Designing a nanobody against a BrnT family toxin

The target was a BrnT family toxin from Alphaproteobacteria.

Target sequence: MTESLTHLFAGISEFGWNPPKRESNLIDHKIDFAHVRQIFDGYIFVRRSDRHGEIRYQIFGYLEGREVAVACTIRGTFCHIISARRARKDERRKYYDRL

Starting nanobody, numbered sequentially along the chain: EVQLVESGGGVVQPGGSLRLSCAASGFTIRYTPMYWYRQAAGIERELIASIYIRGGTDYVDSVKGRFTISRDNSENTMYLQMNSLRAEDTGLYYCASPKSKILVIDGEPPLYWGQGTLVTVSS

In silico complex, binder last:
Amino acid sequence: MTESLTHLFAGISEFGWNPPKRESNLIDHKIDFAHVRQIFDGYIFVRRSDRHGEIRYQIFGYLEGREVAVACTIRGTFCHIISARRARKDERRKYYDRL
Amino acid sequence: EVQLVESGGGVVQPGGSLRLSCAASGFTIRYTPMYWYRQAAGIERELIASIYIRGGTDYVDSVKGRFTISRDNSENTMYLQMNSLRAEDTGLYYCASPKSKILVIDGEPPLYWGQGTLVTVSS
Repeated sequence: MTESLTHLFAGISEFGWNPPKRESNLIDHKIDFAHVRQIFDGYIFVRRSDRHGEIRYQIFGYLEGREVAVACTIRGTFCHIISARRARKDERRKYYDRL
Repeated sequence: EVQLVESGGGVVQPGGSLRLSCAASGFTIRYTPMYWYRQAAGIERELIASIYIRGGTDYVDSVKGRFTISRDNSENTMYLQMNSLRAEDTGLYYCASPKSKILVIDGEPPLYWGQGTLVTVSS
């Protein structure tokens, strides 16, 4: 059944990714998946964001002084990072300005 | 140990005013968003006002311009000033807080709630 997103995200302890995707994301967006766990050191906004029949989540947080949006899946305590990019202007206004 | 205690509810005529208070203990309200919800009989609770860590505010359209959320960090207390009250504002008013660094967008209720204070608007 549906678990609260607060509990789900609080339980994350491991991160993983597809290695070629890590490389392309670093080239395309200048964000390394290996550093993404640092966003959990501060406030994050989370939501469910299903895609192609798959349950996905978005995480909005701060990474190295930049507002970033992360797409992921979560199974148990494992977070699989799909993409990480700079937050768009509408996302910054909607979420980050409300801190 | 976390506690939220609402007060200031009562019976008031249409057009009247009330000021609700939410005293918090067990955490510091400066570092978390705070919310007011209301619940009319037989209806789900409705988020009506929000105040954020940096002081920004949001309101549901039905109360915008009439209600003002504020807080006094030195007293660890949040307020809801309700003016121009209408019969449809009758209900149980709750303060609530996520008290979490994980802020859920869209639909998940906050983790911590007060017991509520009753506001009745009747002639």

All structures and binding outcomes described here are computed predictions, with no affinity measurements behind them.

The first round made the replacement p.Tyr31Ser in the binder's CDR1, which was predicted to be neutral. Tyr31 had formed a hydrogen bond to target Tyr43 through its backbone, and serine kept that bond. Since the bond did not involve the aromatic ring, removing the ring probably cost little. The starting nanobody remained the best design so far.

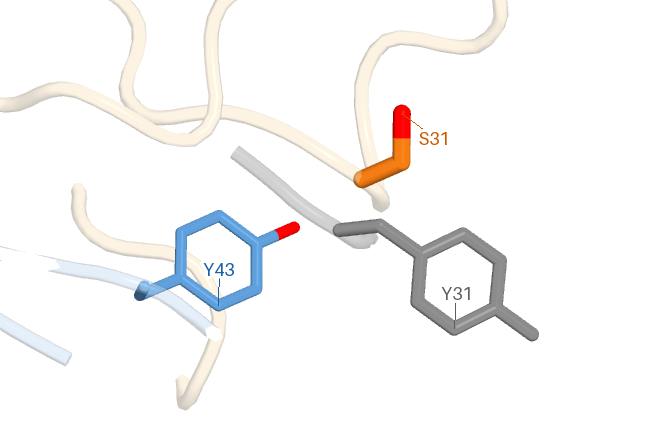
The binder's p.Tyr31Ser beside target Tyr43, with the old side chain in gray, the new one in orange and the target in blue. In every panel, a dashed line is a polar contact in that particular model; the text counts only contacts that most of the models share.

In round two, p.Asp58Trp in CDR2 was predicted to impair binding. Asp58 had formed a salt bridge with target Arg98, whereas the tryptophan variant could not be placed reliably on the target. A bulky, uncharged ring cannot supply the charge pairing of a carboxylate, which may account for the decline. Aspartate was retained.

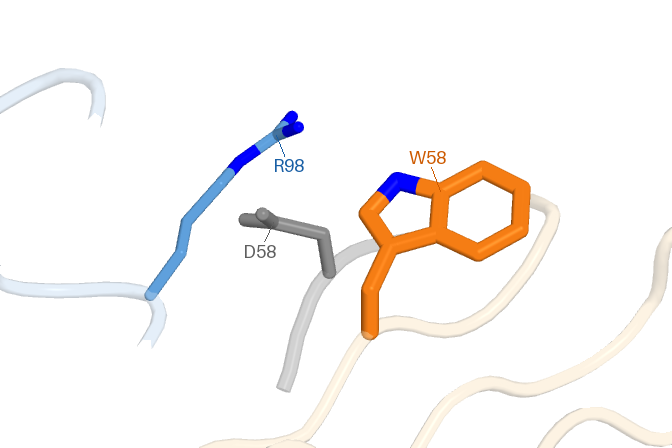
The binder's p.Asp58Trp with target Arg98.

Round three combined p.Leu103Ile and p.Ile105Val in CDR3, and the pair was predicted to be deleterious. Leu103 had made backbone hydrogen bonds with Ile44 and Val46 of a target strand while resting against Phe45. Ile105 had continued the pairing at target Val46 and also contacted Phe45, Arg47, Phe60 and Tyr95. The variant gave no dependable model of the complex and was dropped. Moving a branch point and shortening a side chain may have spoiled a close fit, although the two effects could not be separated.

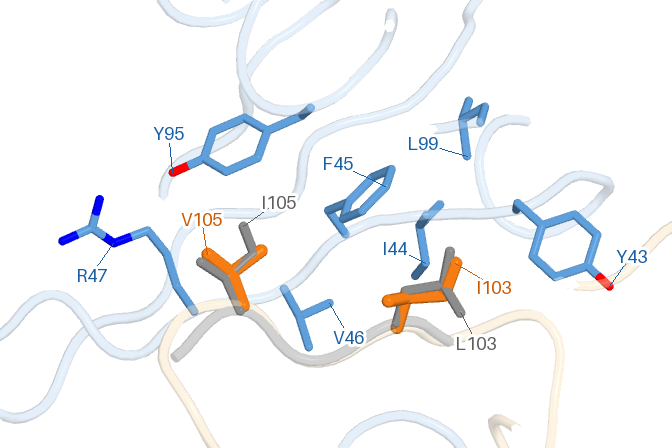
The binder's p.Leu103Ile and p.Ile105Val with target Tyr43 to Arg47, Tyr95 and Leu99.

Round four introduced p.Arg54Ser in CDR2 and p.Gly107Glu in CDR3, which together were predicted to improve binding. Arg54 had lain against target Leu99 and shared a backbone hydrogen bond with it. Ser54 only grazed target Asp97 and Leu99, while Glu107 brushed target Thr2, where glycine had made no lasting contact.

Elsewhere, binder Pro33, Pro98 and Leu103 gained packing against target Tyr43. Binder Tyr31 lost its bond to that residue, and binder Val104 and Glu108 lost packing against target Val46 and Ser4, respectively. The benefit may have come from the nanobody settling differently around Tyr43, but neither replacement could be credited alone. Both were carried forward.

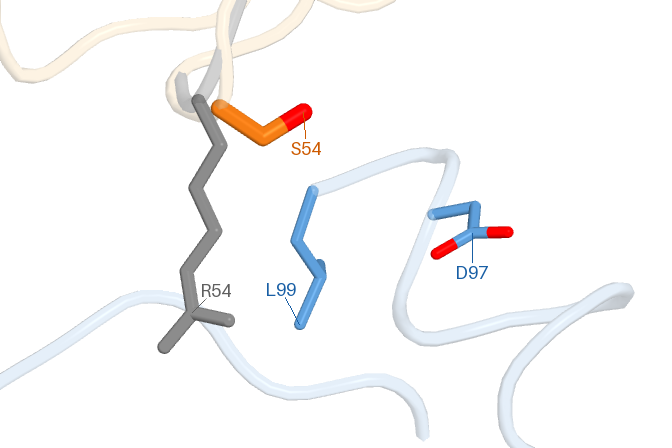
The binder's p.Arg54Ser near target Asp97 and Leu99, with the old binder superimposed on the new pose.

In round five, p.Ser54Ile with p.Leu103Tyr was predicted to impair binding relative to this new best design so far. Ile54 made only glancing contact with target Leu99. Tyr103 preserved the backbone bonds and the packing against target Tyr43 and Phe45, but binder Pro98 lost its contact with Tyr43. The larger ring may have disturbed its neighbours, though a contribution from Ile54 could not be excluded. Neither replacement was kept.

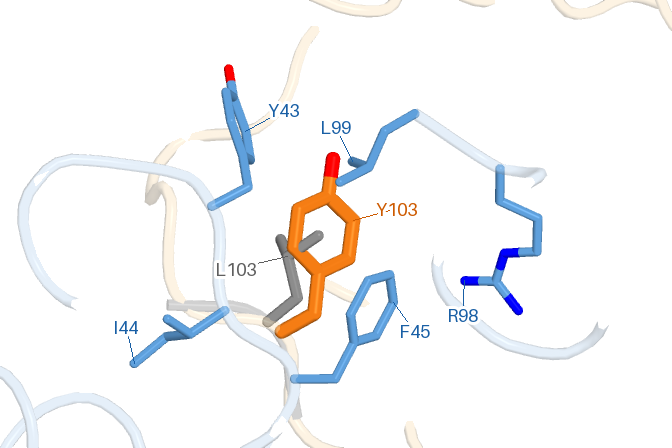
The binder's p.Leu103Tyr among target Tyr43, Ile44, Phe45, Arg98 and Leu99.

Round six paired p.Ser54Ile with p.Lys101Met, a combination predicted to be neutral. Ile54 again stayed at the fringe of the interface. In CDR3, Lys101 had donated a hydrogen bond to the backbone of target Asp41, lain along Gly42 and Tyr43, and paired its backbone with Ile44. Methionine kept all but the Asp41 bond, and binder Thr32 gained packing against target Tyr43. A long, flexible chain seemed able to do much of lysine's work in this combination, but the pair was not adopted.

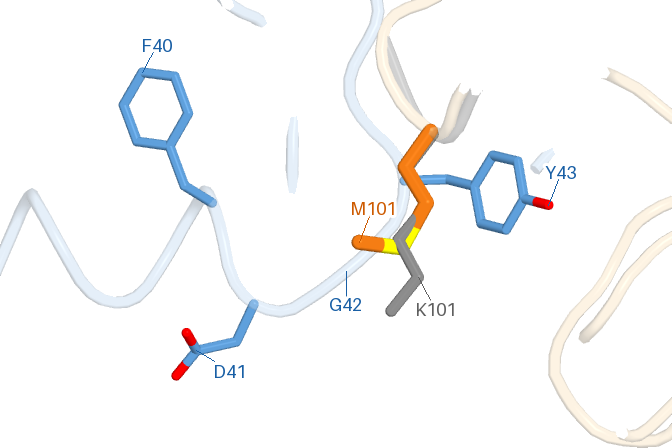
The binder's p.Lys101Met with target Phe40, Asp41, Gly42 and Tyr43.

The replacement in round seven, p.Ser100Thr in CDR3, was predicted to leave binding about the same. Serine had only skimmed target Thr6 and Tyr43, whereas threonine, with its extra methyl group, settled against Thr6. This added contact was apparently too small to matter, and Ser100 stayed.

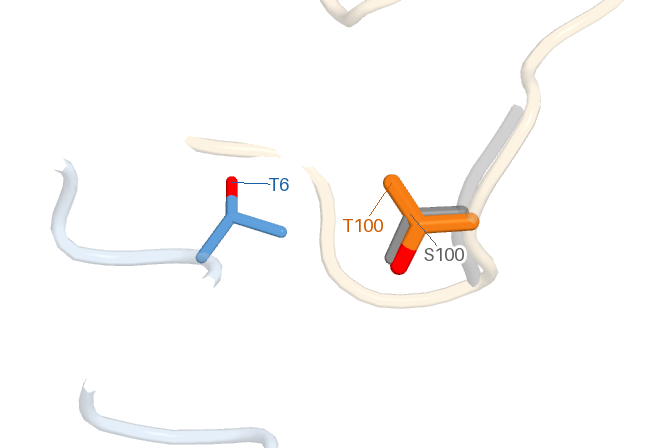
The binder's p.Ser100Thr beside target Thr6.

Round eight returned to p.Tyr31Ser, which was now predicted to be beneficial. Tyrosine and serine both made only marginal contact with target Tyr43, so the contacts did not explain the gain. The setting had changed since round one, including the loss of the backbone bond at position 31, and the same replacement can fare differently in a different background. Ser31 joined the best design so far.

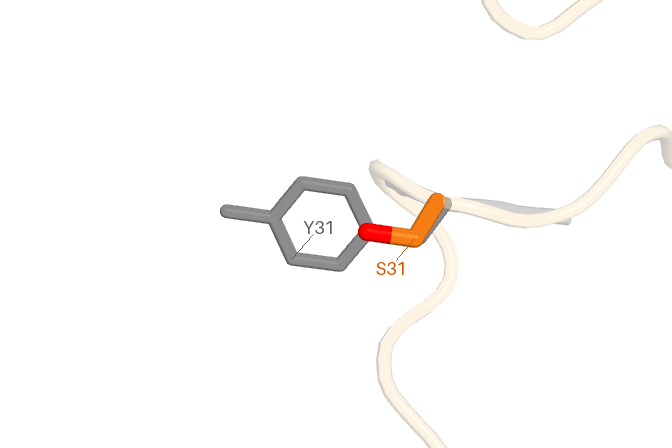
The binder's p.Tyr31Ser, with no target residue near enough to be drawn.

In round nine, p.Tyr52Phe in CDR2 was predicted to be neutral. Tyr52 had rested against target Asp97, Arg98 and Leu99. Phenylalanine kept the Arg98 and Leu99 contacts, while binder Ser54 lost a backbone hydrogen bond that it had by then formed with Leu99. The hydroxyl group thus appeared dispensable, but removing it offered no advantage, and tyrosine was retained.

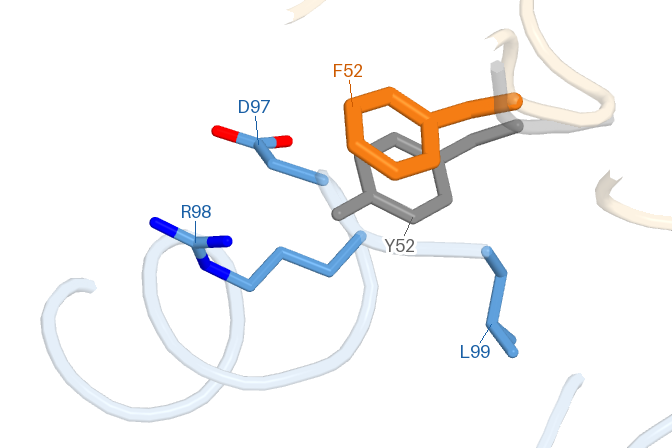
The binder's p.Tyr52Phe with target Asp97, Arg98 and Leu99.

Round ten brought p.Pro98Leu and p.Glu108Pro into CDR3, and the pair was predicted to improve binding. Binder Leu98 lay against target Tyr43, as proline had. Glu108 by this stage had no persistent target contact, and Pro108 made none either. Binder Pro33 shifted from target Tyr43 to Leu99, and binder Ser54 lost its backbone bond to Leu99. Leucine may have covered the tyrosine ring better, or Pro108 may have stiffened the loop, but the contacts did not settle the matter. Both replacements were carried forward.

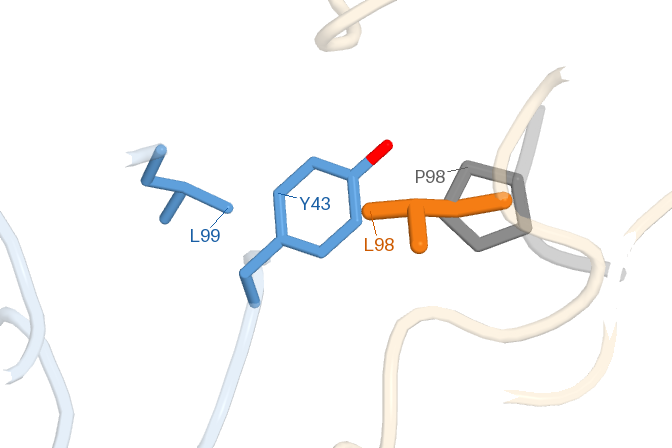
The binder's p.Pro98Leu with target Tyr43 and Leu99.

In round eleven, p.Thr32Phe with p.Leu98Met was predicted to be strongly deleterious. Thr32 in CDR1 had been hydrogen bonded to target Tyr43, and phenylalanine offered only nonpolar contact in exchange. Met98 scarcely reached the same tyrosine, against which leucine had packed. Binder Ser31 gained a backbone bond to Tyr43, but binder Leu103 lost its contact there and Lys101 lost its bond to target Asp41. Together the replacements probably upset the fit around this target loop, and they were discarded.

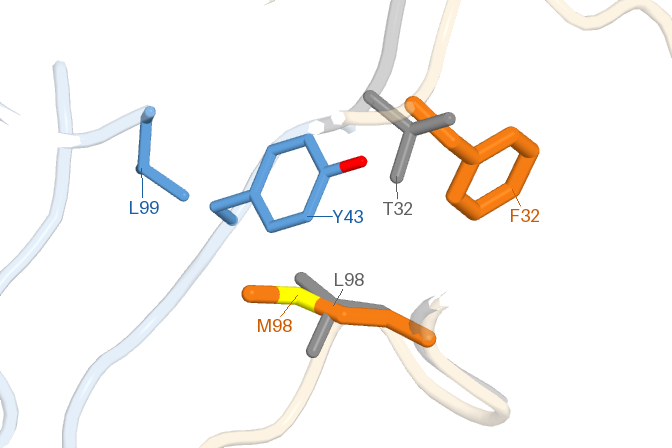
The binder's p.Thr32Phe and p.Leu98Met with target Tyr43 and Leu99.

Round twelve combined p.Pro33Ile and p.Ile102Ala, which were predicted to impair binding severely. Ile102 had spanned Thr6, Phe9 and Ala10 on a target helix and Ile44 and Val46 on the target strand. Alanine reached only Ile44. Ile33 kept proline's contact with target Leu99 and added Tyr43, while binder Ile53 lost its backbone bond to Leu99. Emptying the hydrophobic space between helix and strand was a plausible cause, although alanine was not tested alone. The pair was rejected.

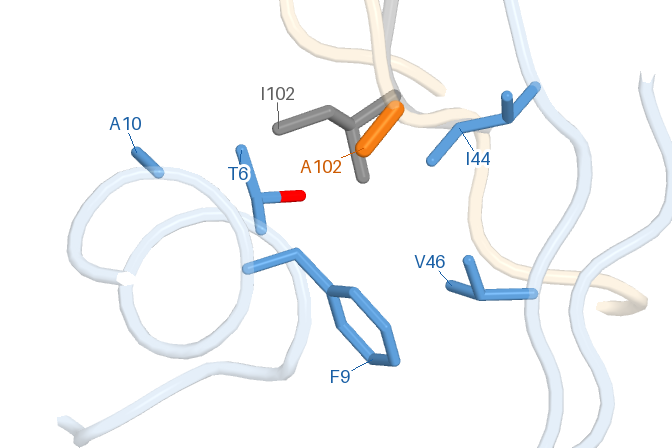
The binder's p.Ile102Ala with target Thr6, Phe9, Ala10, Ile44 and Val46.

In round thirteen, p.Lys101Val was predicted to be deleterious. Valine kept the backbone bond with target Ile44 and the contact with Tyr43, but lost both the Asp41 bond and the packing against Gly42. Methionine had given up the Asp41 bond in round six without an overall penalty, which suggested that valine's short, branched shape was at least part of the problem. Lys101 stayed.

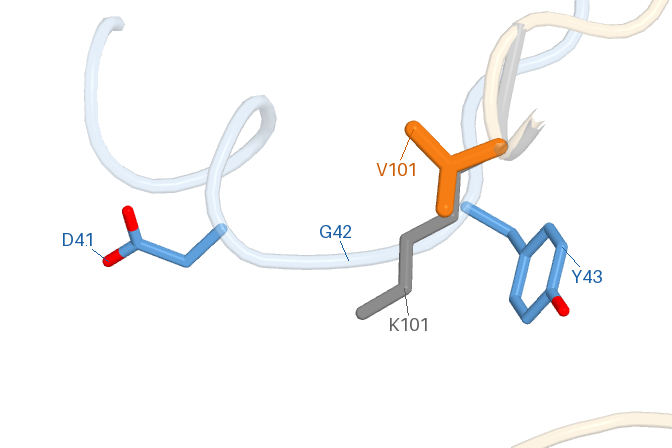
The binder's p.Lys101Val with target Asp41, Gly42 and Tyr43.

Round fourteen introduced p.Ile105Pro and p.Glu107Pro, together predicted to impair binding greatly. Of the broad target surface that Ile105 had covered, proline touched only Phe45, and the backbone bond with Val46 disappeared. Proline has no amide hydrogen to donate, so it suits this kind of strand pairing poorly. Position 107 had no stable target contact before or after, though proline there could also have altered the loop. Neither replacement was adopted.

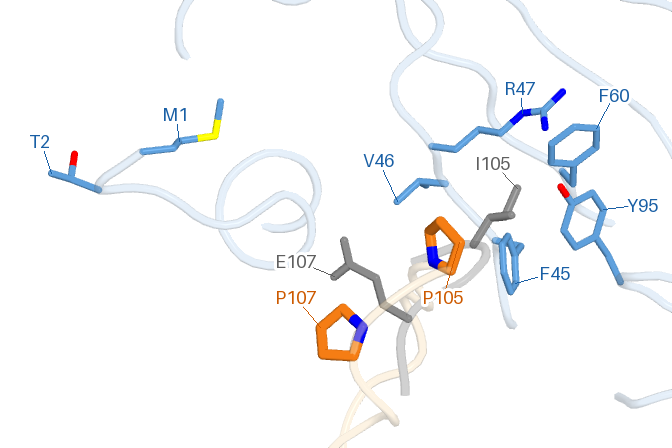
The binder's p.Ile105Pro and p.Glu107Pro with target Met1, Thr2, Phe45, Val46, Arg47, Phe60 and Tyr95.

The replacement in round fifteen, p.Tyr52Val, was predicted to impair binding. Valine still touched target Arg98 and Leu99, but binder Leu103 lost its packing against target Tyr43. Since phenylalanine had been tolerated here, a broad aromatic ring probably supported the interface better than a small branched side chain. Tyr52 was kept.

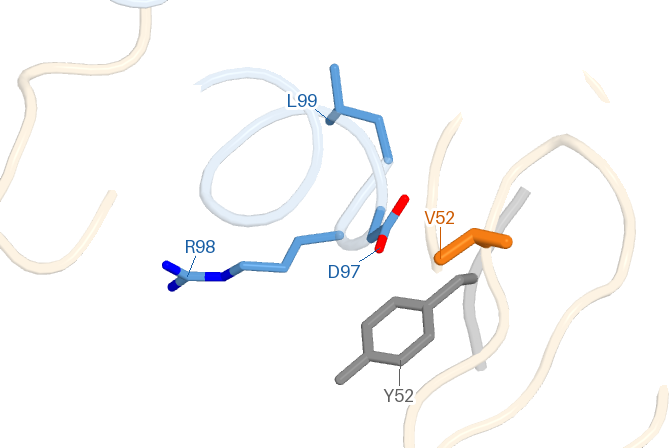
The binder's p.Tyr52Val with target Asp97, Arg98 and Leu99.

In round sixteen, p.Ile102Val was predicted to be neutral. Valine no longer reached target Ala10 but still met Thr6, Phe9, Ile44 and Val46. Unlike alanine, it seemed large enough to bridge the helix and the strand. The best design so far was unchanged.

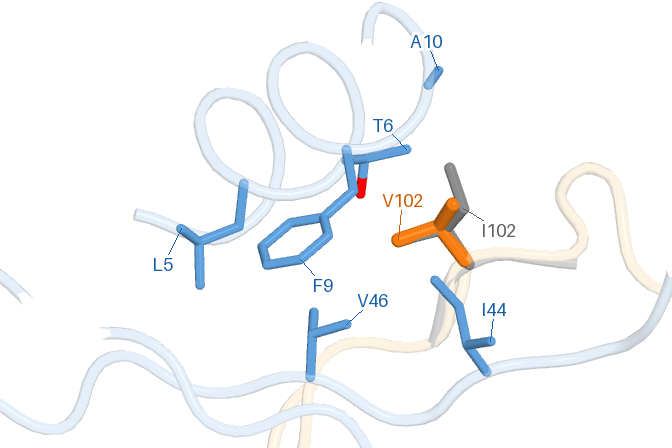
The binder's p.Ile102Val with target Leu5, Thr6, Phe9, Ala10, Ile44 and Val46.

Round seventeen tested p.Val104Thr in CDR3, which was predicted to be strongly deleterious. Threonine lay against target Leu5 just as valine had, but its neighbours suffered. Binder Ile105 lost its packing and backbone bond with target Val46, and binder Leu103 lost contact with target Tyr43. Valine and threonine are nearly alike in shape, so the likely cause was a polar hydroxyl in a nonpolar setting, unsettling the paired strand. Valine was retained.

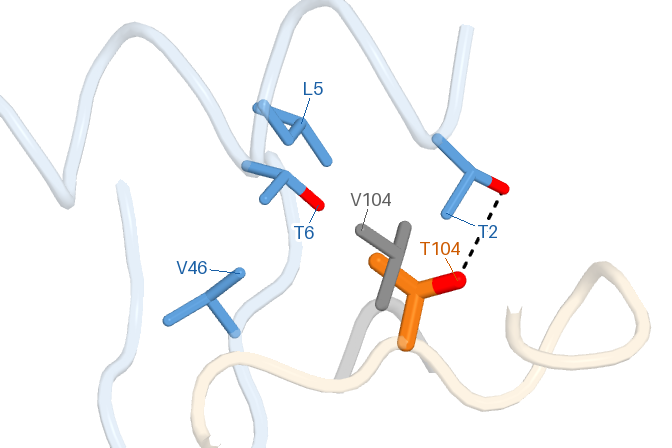
The binder's p.Val104Thr with target Thr2, Leu5, Thr6 and Val46.

In round eighteen, p.Lys101Gln with p.Ile105Tyr was predicted to impair binding. Glutamine kept lysine's contacts apart from the bond to target Asp41. Tyr105 preserved the backbone pairing and reached target Lys94, but gave up packing against Val46 and Tyr95. Binder Leu103 also lost contact with target Tyr43. The flat ring may have fitted less well than isoleucine, though its effect could not be separated from that of glutamine. The pair was not kept.

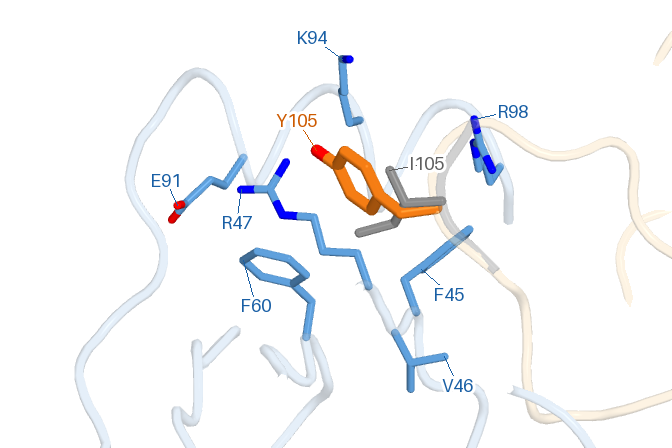
The binder's p.Ile105Tyr with target Phe45, Val46, Arg47, Phe60, Glu91, Lys94 and Arg98.

The best design overall was the one from round ten, carrying p.Tyr31Ser, p.Arg54Ser, p.Pro98Leu, p.Gly107Glu and p.Glu108Pro. Together these were predicted to improve binding greatly over the starting nanobody, and the interface was modelled with confidence.

Final sequence: EVQLVESGGGVVQPGGSLRLSCAASGFTIRSTPMYWYRQAAGIERELIASIYISGGTDYVDSVKGRFTISRDNSENTMYLQMNSLRAEDTGLYYCASLKSKILVIDEPPPLYWGQGTLVTVSS

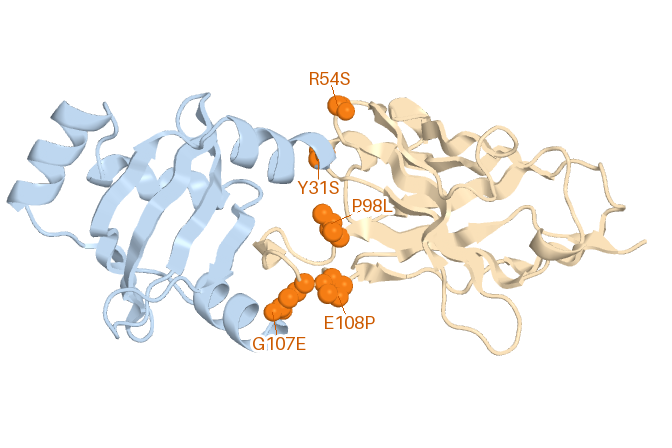
The whole final complex, with the target in pale blue, the binder in pale orange and side chains that differ from the start as orange spheres.

The predictions favored a binder whose CDR3 residues 101 to 105 ran along the target strand, pairing backbone to backbone with Ile44 and Val46. Within that binder segment, they favored a long side chain such as lysine at 101, isoleucine or valine at 102 between the target's helix and strand, leucine at 103, nonpolar valine at 104 against target Leu5, and isoleucine at 105 against target Phe45, Phe60 and Tyr95.

Around this core, the preferred design met target Tyr43 with a hydrogen bond from Thr32 and packing from Leu98. It engaged target Arg98 and Leu99 with an aromatic ring at 52, supported at Leu99 by binder Pro33 and Ile53, and kept aspartate rather than tryptophan at 58. All the predicted gains came from outside the paired segment, and only that of Ser31 was isolated. The predictions argued against threonine at 104 and valine at 52 or 101. On the less certain evidence of paired replacements, they also argued against alanine at 102, proline at 105, reshaped side chains at 103 and 105, and phenylalanine at 32 together with methionine at 98.